Designing a minibinder against a YCII-related domain-containing protein

The surface of this YCII-related domain-containing protein mixes oily side chains with charged ones. A binder must cover nonpolar surface closely without stripping water from charges that it cannot pair. All structures and binding effects here are predicted by computation, and none is measured.

Target sequence: MEFVVFYTLREGADRARVLEVYPRHKAYYEAFRAHGGGLLALGPFQTPDPAASSMGLFSSREDAERFIADDPFVLEGLAEPRVLEWNAVRFT

The starting binder, 85 residues long: GMSPKEQLLDLVEKAIEAPSEEEEAKYLAKMKEVAKKNGYSEELVKSLRTFVKGMREELEKSDFKPEVSEELLFFIYAVISMLNR

In silico complex, binder last:
Amino acid sequence: MEFVVFYTLREGADRARVLEVYPRHKAYYEAFRAHGGGLLALGPFQTPDPAASSMGLFSSREDAERFIADDPFVLEGLAEPRVLEWNAVRFT
Amino acid sequence: GMSPKEQLLDLVEKAIEAPSEEEEAKYLAKMKEVAKKNGYSEELVKSLRTFVKGMREELEKSDFKPEVSEELLFFIYAVISMLNR
């Protein structure tokens, strides 16, 4: 089982502000992985969707919850996370 | 041919990776000229300069330095596209 986090921009979030905070977000997710965190993939959608602007994929709910708790995008009030449980069927 | 957006992204990457403040300033100045020539807002230019300085600061502060990669450039391109439409 894998855990998906969908992120949406909160109402009133400024895209320029997202760009300003991004260096801290990038440093954060790199450090999270370097310290053994179960972050498998992360990134924005090419075209934002009403359901989400970006997503992350996690190996456990605990790691997903821990990640979003200290994510600079969440702490700065820019992004709203949602955790989804995904029963993925892997081909190959 | 590189598009104006691609030119901006290339200059941003070079400014982040610049070995000195003198080289950084050179690429930021070129970035400002490209943006002005192509009708990008002063707000976008200020945001990109702030982004460059933030990335350089994080690269210096951490044993786990952020990697400047094609994934980073893709993210910046997506954000710039949202800022312009």

Each trial alters the working design, meaning the best so far, and is compared with it. Changes are always in the binder, and the residues they are said to touch belong to the target.

Problem 1. The starting binder has no reliably modelled position on the target, so Glu71 and Leu72, in its fourth helix, have no known partners. Describe the change in predicted affinity resulting from E71D and L72V.

Solution. Predicted affinity rises sharply, and this becomes the working design. Asp71 forms a salt bridge with the target's Lys26 and a hydrogen bond to Tyr29, despite the like charge of Glu30 nearby. Val72 also rests against Lys26. The shorter side chains may let the helix settle closer, though their contributions cannot be separated.

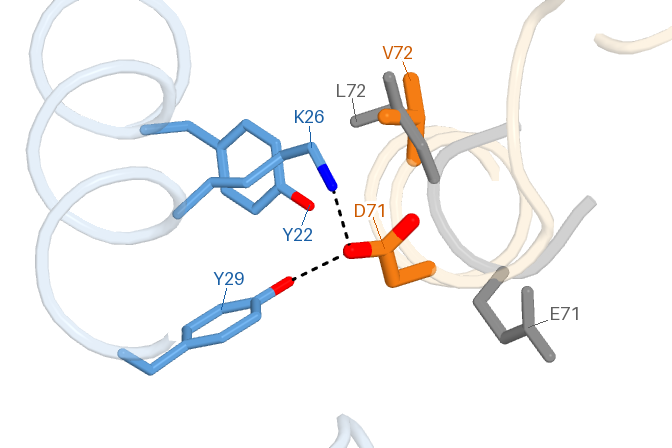
E71D and L72V near Tyr22, Lys26 and Tyr29, with old side chains gray, new ones orange and target residues blue. Each close-up shows one of several predicted models, with close polar atoms joined by dashes; the text counts only contacts that most of the models share.

Problem 2. Binder Asp71 pairs with Lys26 and Tyr29, while Asn84, in the tail, grazes Arg15. Predict the outcome of D71F and N84W on complex formation.

Solution. Complex formation is predicted to be strongly disfavoured, and no dependable placement remains. Phenylalanine can make neither of the aspartate's polar bonds, a likely cost, though the bulky tryptophan may contribute.

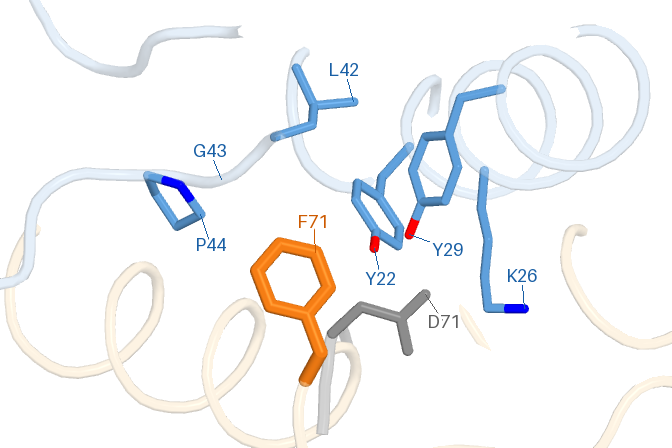
D71F beside the target's Tyr22, Lys26 and Tyr29.

Problem 3. Binder loop residue Ser69 brushes Lys26, and the terminal Arg85 brushes Arg15. Do S69T and R85Y make a weaker predicted binder?

Solution. Yes, much weaker, with no clear bound arrangement. Such faint contacts do not explain so large a loss.

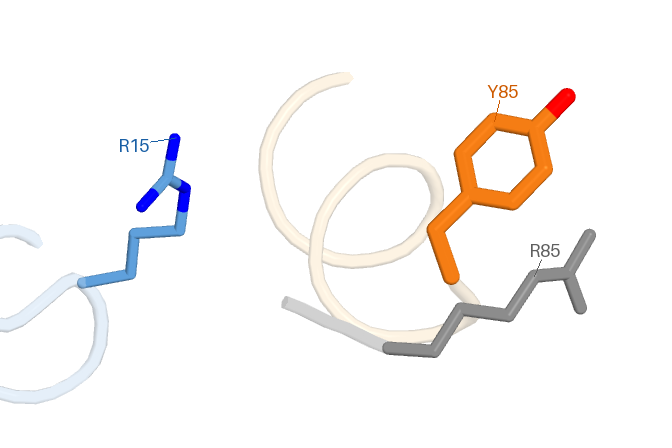
R85Y near the target's Arg15.

Problem 4. Ser47, in the binder's third helix, lies against Ala16, and Asp71 bonds to Lys26 and Tyr29. Describe the change in predicted affinity resulting from S47T and D71M.

Solution. Predicted affinity falls steeply, and the binder cannot be placed with confidence. Methionine offers the lysine no countercharge, which probably matters, although the threonine's effect is not isolated.

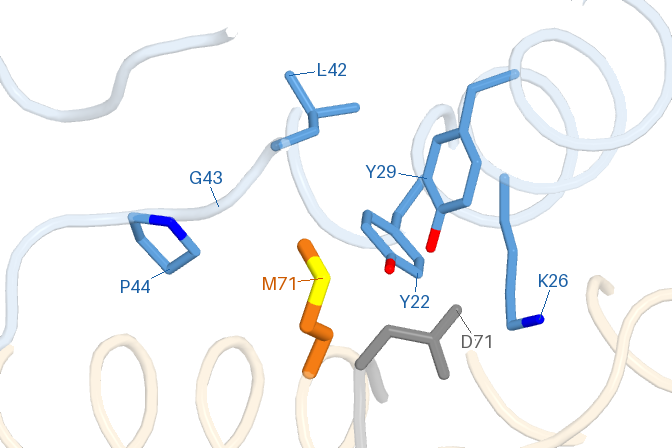
D71M among the target's Tyr22, Lys26 and Tyr29.

Problem 5. In the binder's fourth helix, Val79 sits against Arg15 and Leu19, and Ser81 just reaches Gln46. Predict the outcome of V79S and S81L on complex formation.

Solution. Complex formation is predicted to be heavily disfavoured, leaving no settled position. A small, polar serine would cover Leu19 and the carbon chain of Arg15 poorly, which may account for part of the loss.

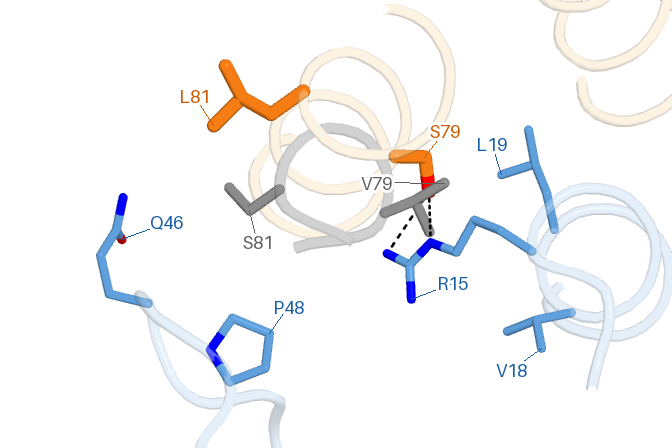
V79S and S81L with the target's Arg15, Leu19 and Gln46.

Problem 6. Binder Leu44, in the third helix, leans on Arg15, while Ser81 skims Gln46. Do L44A and S81L weaken predicted binding?

Solution. Yes, greatly. Neither new residue keeps a lasting contact, and binder Ser47 leaves Ala16, although Glu58 reaches Arg24 and Phe64 reaches Ala31. Alanine is probably too short to cover Arg15, but S81L appears in both this trial and the previous one and may share the blame.

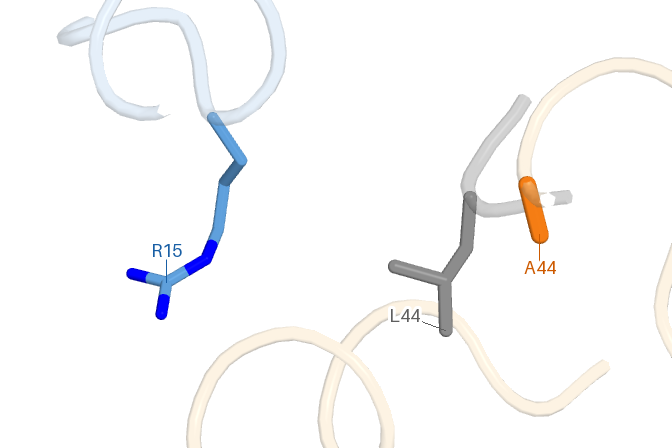
L44A beside the target's Arg15.

Problem 7. Binder Ser47 touches Ala16, Asp71 bonds to Lys26 and Tyr29, Phe75 covers Val18, Leu19 and Tyr22, and Tyr77 meets Gln46. Describe the change in predicted affinity resulting from S47D, D71V, F75I and Y77K.

Solution. Predicted affinity drops a long way, and the placement becomes uncertain. Removing the carboxylate at 71 and the ring at 75 could each be costly, but four simultaneous changes hide the cause.

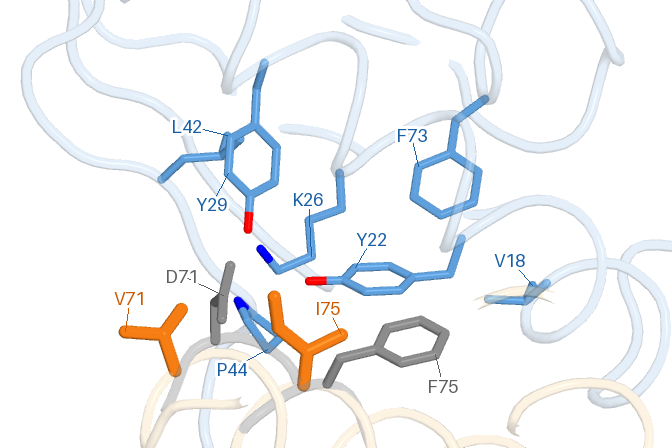
F75I and D71V near the target's Val18, Tyr22, Lys26 and Tyr29.

Problem 8. Binder Glu58, in the third helix, has no regular partner. Phe75 covers Val18, Leu19 and Tyr22, Val79 meets Arg15 and Leu19, and Arg85 grazes Arg15. Predict the outcome of E58V, F75K, V79S and R85Q on complex formation.

Solution. Complex formation is predicted to be far less favourable, with no trustworthy model of the complex. Lysine and serine bring a charge and a hydroxyl to a nonpolar patch, plausibly losing water without gaining partners.

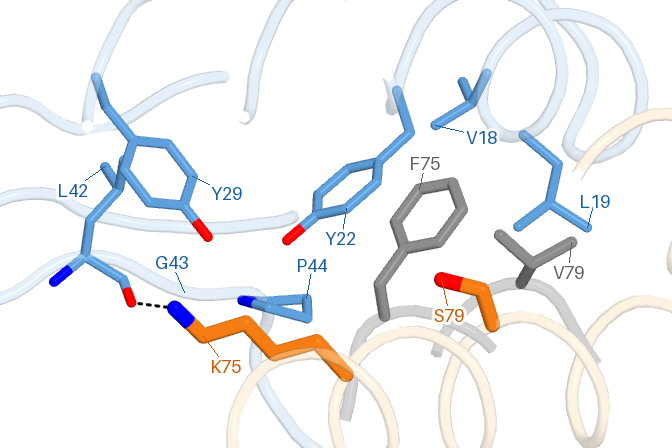
F75K and V79S facing the target's Val18, Leu19 and Tyr22.

Problem 9. Phe51, in the binder's third helix, contacts Leu19 and Tyr22, which Phe75 also covers along with Val18. Do F51H and F75Y make a weaker predicted binder?

Solution. Yes, far weaker, and no firm position emerges. Both replacements keep a ring but add polar atoms, suggesting that aromatic character alone is not enough here.

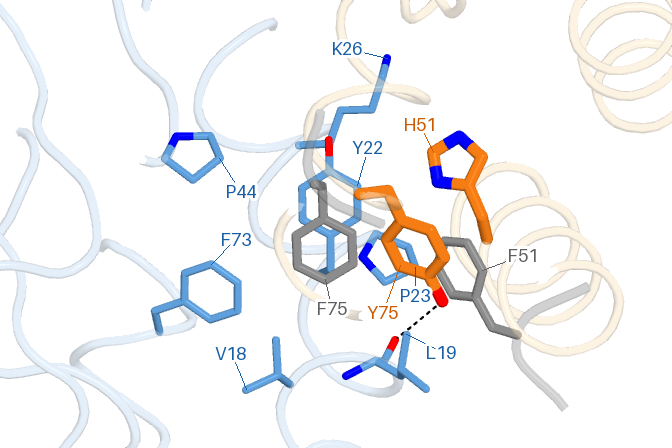
F75Y and F51H around the target's Val18, Leu19 and Tyr22.

Problem 10. Binder Ala78, in the fourth helix, sits on Pro44. Ser81 brushes Gln46, and loop residues Ser41 and Asn84 brush Arg15. Describe the change in predicted affinity resulting from S41E, A78N, S81T and N84A.

Solution. Predicted affinity falls. Asn78 only grazes Phe45 and Gln46, the other new residues hold no contact, and binder Ser47 leaves Ala16. A methyl group may fit against the proline ring better than a larger, polar amide.

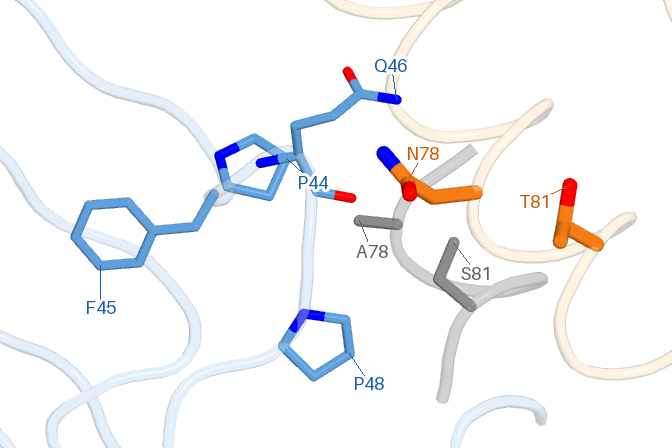
A78N and S81T near the target's Pro44, Phe45 and Gln46.

Problem 11. Binder Phe75 lies over Val18, Leu19 and Tyr22, and Ile80, in the same helix, just reaches Arg15. Predict the outcome of F75T and I80R on complex formation.

Solution. Complex formation is predicted to be strongly disfavoured, with no reliable docking. Threonine probably cannot fill the ring's space, and the new arginine may be repelled by Arg15.

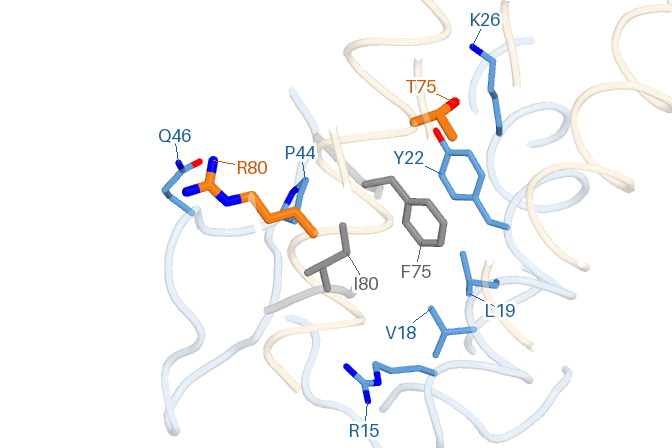
F75T and I80R, laid onto the earlier design's pose, near the target's Arg15, Val18, Leu19 and Tyr22.

Problem 12. Neither Thr50, in the binder's third helix, nor Phe64, in the following loop, touches the target consistently. Do T50I and F64V weaken predicted binding?

Solution. No, predicted binding is much stronger, and this becomes the working design. Ile50 reaches Leu19, and Val64 nestles against Glu30, Ala31 and Ala34. Elsewhere in the binder, Ser47 shifts from Ala16 to Leu19, Phe51 gains Lys26, Glu58 gains Arg24, and both Phe51 and Phe75 lose Leu19. Isoleucine may supply useful nonpolar cover, while a compact valine may suit the alanines' shallow surface. Either or both could be responsible.

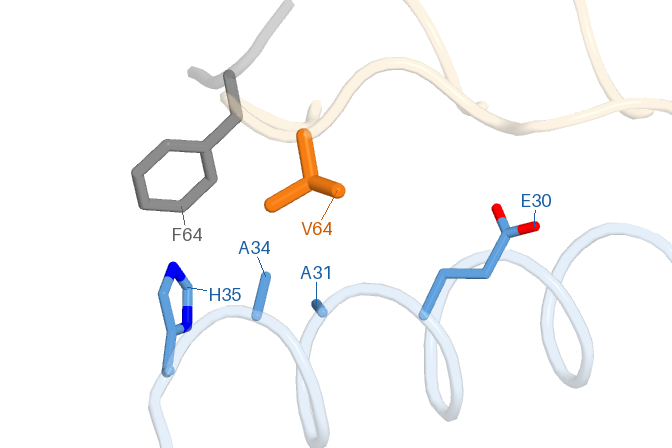
F64V, with the old binder laid onto the new pose, near the target's Glu30, Ala31 and Ala34.

Problem 13. Binder Phe51 now touches Tyr22 and Lys26, and Leu83, ending the fourth helix, rests on Arg15. Describe the change in predicted affinity resulting from F51Y and L83S.

Solution. Predicted affinity falls. Tyr51 keeps its partners and adds Pro23, and binder Ile50 gains Glu20, but Ser83 hardly reaches Arg15. Lost cover of the arginine is a plausible cause, as is an awkwardly placed hydroxyl at 51.

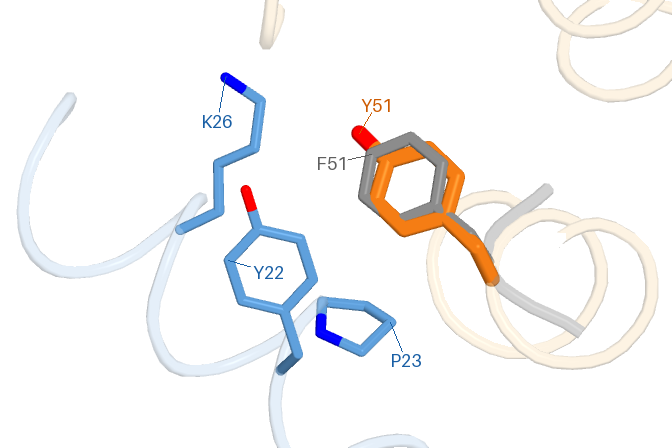
F51Y beside the target's Tyr22, Pro23 and Lys26.

Problem 14. In the binder's loop, Asp63 grazes His35 and Pro66 grazes Glu30. In its fourth helix, Ile76 skims Leu19 and Leu83 rests on Arg15. Predict the outcome of D63E, P66L, I76L and L83F on complex formation.

Solution. Complex formation is predicted to be favoured, and all four changes enter the working design. Leu66 settles against Ala27 and Glu30, and Phe83 spans Asp14 and Arg15. Glu63 has no lasting partner, and Leu76 still only skims Leu19. Binder Leu48 takes over Leu19 from Ser47 and Ile50, Ile50 meets Glu20, Leu44 meets Arg15, and Phe51 leaves Lys26. Broader nonpolar contact at 66 and 83 is the likeliest explanation, though neither is tested alone.

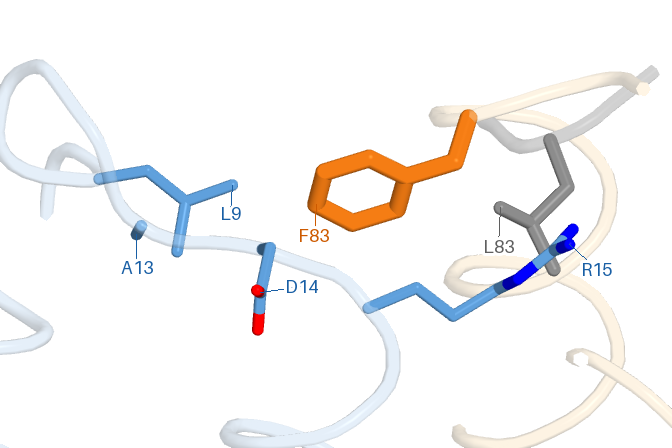
L83F near the target's Leu9, Ala13, Asp14 and Arg15.

Problem 15. Lys5, in the binder's first helix, and Ser81, in its fourth, now have no consistent target partners. Do K5Q and S81N make a weaker predicted binder?

Solution. No, predicted binding is about the same, and the working design stays. Neither new residue engages the target, though binder Ser47 regains Leu19. Swapping polar residues outside the interface presumably costs little.

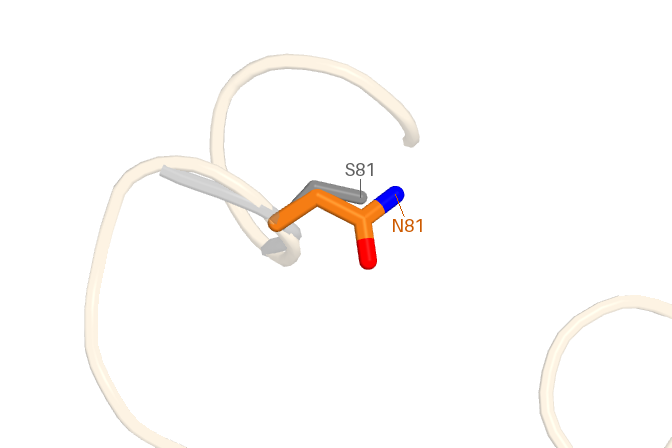
S81N, with no target residue close enough to be drawn.

Problem 16. Binder Met55, in the third helix, touches Tyr22, Pro23 and Lys26. Leu66 meets Ala27 and Glu30, Asp71 bonds to Lys26 and Tyr29, and Met82, in the fourth helix, meets Leu9. Describe the change in predicted affinity resulting from M55L, L66V, D71E and M82K.

Solution. Predicted affinity falls sharply. Leu55 retains only Pro23, Val66 trades Ala27 for Lys26, and Lys82 lies against Leu9 and Pro48. Binder Leu48 loses Leu19, among other shifts. Glu71 keeps both polar bonds, so those bonds alone do not secure the predicted affinity. Reduced reach at 55 and a charge beside Leu9 are plausible costs, and the longer acid may also fit less well.

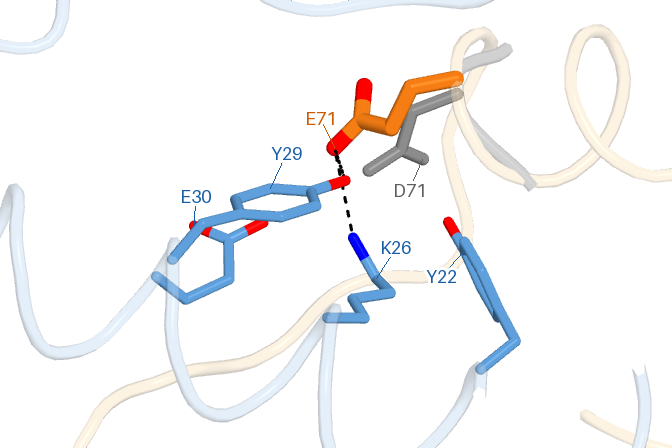
D71E among the target's Tyr22, Lys26, Tyr29 and Glu30.

Problem 17. Binder Phe51 now covers Leu19, Tyr22 and Pro23, while Phe75 covers Val18, Leu19 and Tyr22. Predict the outcome of F51M and F75M on complex formation.

Solution. Complex formation is predicted to be disfavoured. Met51 keeps the same partners, but Met75 gives up Val18 and Leu19, touching Tyr22 and Phe73. Binder Leu44 and Val79 lose Arg15, Glu58 loses Arg24, and Glu43 approaches the like-charged Asp14. Flexible chains may hold the interface in shape less well than flat rings.

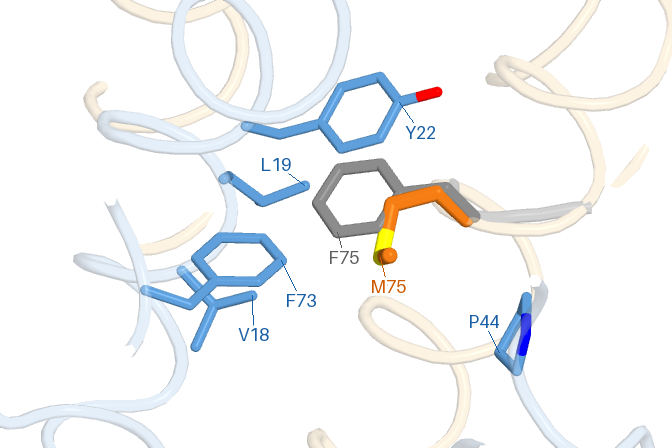
F75M near the target's Val18, Leu19, Tyr22 and Phe73.

Problem 18. Binder Phe51 touches Leu19, Tyr22 and Pro23, and Phe75 touches Val18, Leu19 and Tyr22. Met82 meets Leu9, and Phe83 meets Asp14 and Arg15. Do F51L, F75Y, M82Y and F83Y weaken predicted binding?

Solution. Yes, by a wide margin. Leu51 and Tyr83 keep their partners, and Tyr83 adds a hydrogen bond to the backbone of Ala13. Tyr82 leaves Leu9 and hydrogen bonds to the backbone of Phe45 and Ser53. However, Tyr75 exchanges Leu19 for Phe73, binder Leu48 loses Leu19, and Phe74 loses Pro44. The new hydrogen bonds, which must compete with water, apparently cannot repay the disturbed packing.

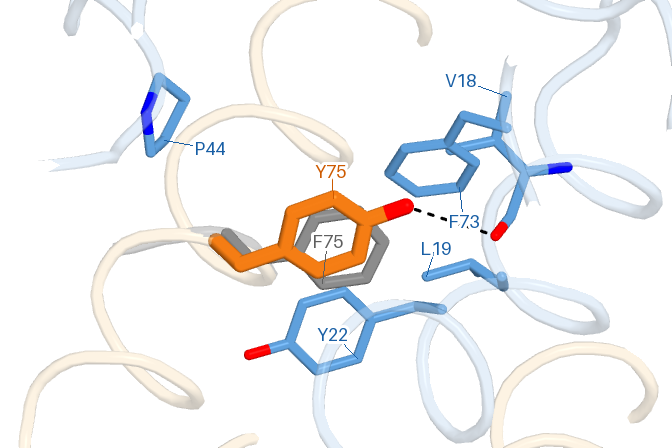
F75Y with the target's Val18, Leu19, Tyr22, Pro44 and Phe73.

Problem 19. Binder Phe75 lies over Val18, Leu19 and Tyr22, and neighbouring Leu76 grazes Leu19. Describe the change in predicted affinity resulting from F75W and L76I.

Solution. Predicted affinity falls greatly. Trp75 keeps Val18 and Tyr22 and reaches Pro44 and Phe73 but loses Leu19, while Ile76 holds no contact. Again binder Leu48 leaves Leu19 and Phe74 leaves Pro44. Since an earlier working design tolerates Ile76, the likelier cause is the larger ring displacing its neighbours.

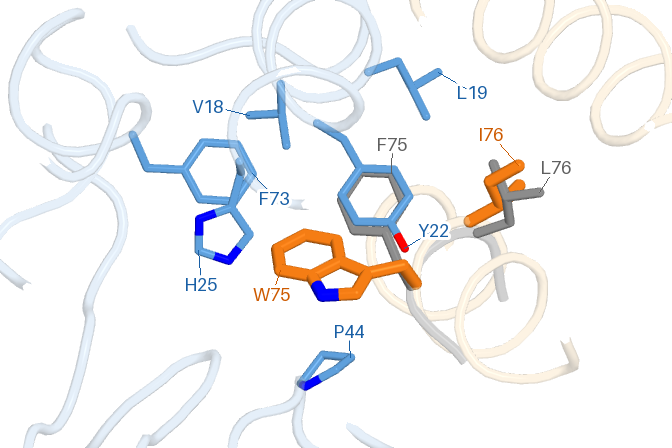
F75W and L76I near the target's Val18, Leu19, Tyr22 and Pro44.

The best design overall comes from trial 14 and carries T50I, D63E, F64V, P66L, E71D, L72V, I76L and L83F. It has a confidently modelled interface and is predicted to bind far better than the start.

Final sequence: GMSPKEQLLDLVEKAIEAPSEEEEAKYLAKMKEVAKKNGYSEELVKSLRIFVKGMREELEKSEVKLEVSEDVLFFLYAVISMFNR

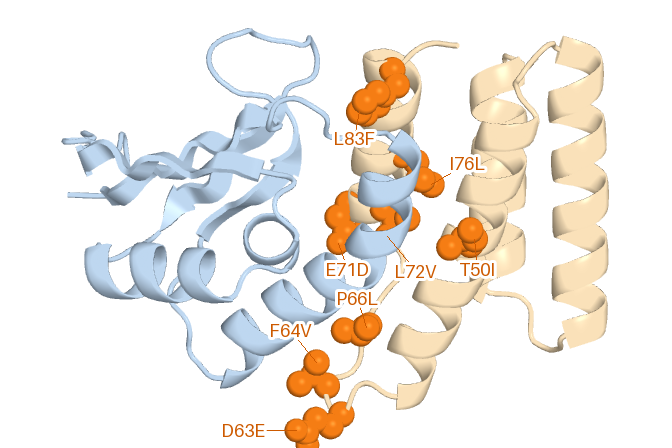
The final complex, with the target pale blue, the binder pale orange and side chains that differ from the start as orange spheres.

For this target, the predictions favour a closely fitted nonpolar centre, with binder Phe51, Phe75, Leu48 and Val79 together covering the target's Val18, Leu19, Tyr22 and Pro23. Beside it, they favour a short acid at binder position 71, paired with the target's Lys26 and Tyr29 and supported by Val72 and the long Met55. At one end, binder Leu44, Val79 and Phe83 cover the target's Arg15, and binder Glu43 pairs with its charge. At the other, a compact Val64 and a longer Leu66 lie along the target helix from Ala27 to Ala34. Binder Phe74 and a small Ala78 meet the target's Pro44, and Met82 meets its Leu9.

The predictions argue against replacing either central phenylalanine, removing the charge at 71, putting small side chains against Arg15, or trading nonpolar packing for extra hydrogen bonds. Because every trial combines changes, these preferences for individual positions remain inferences.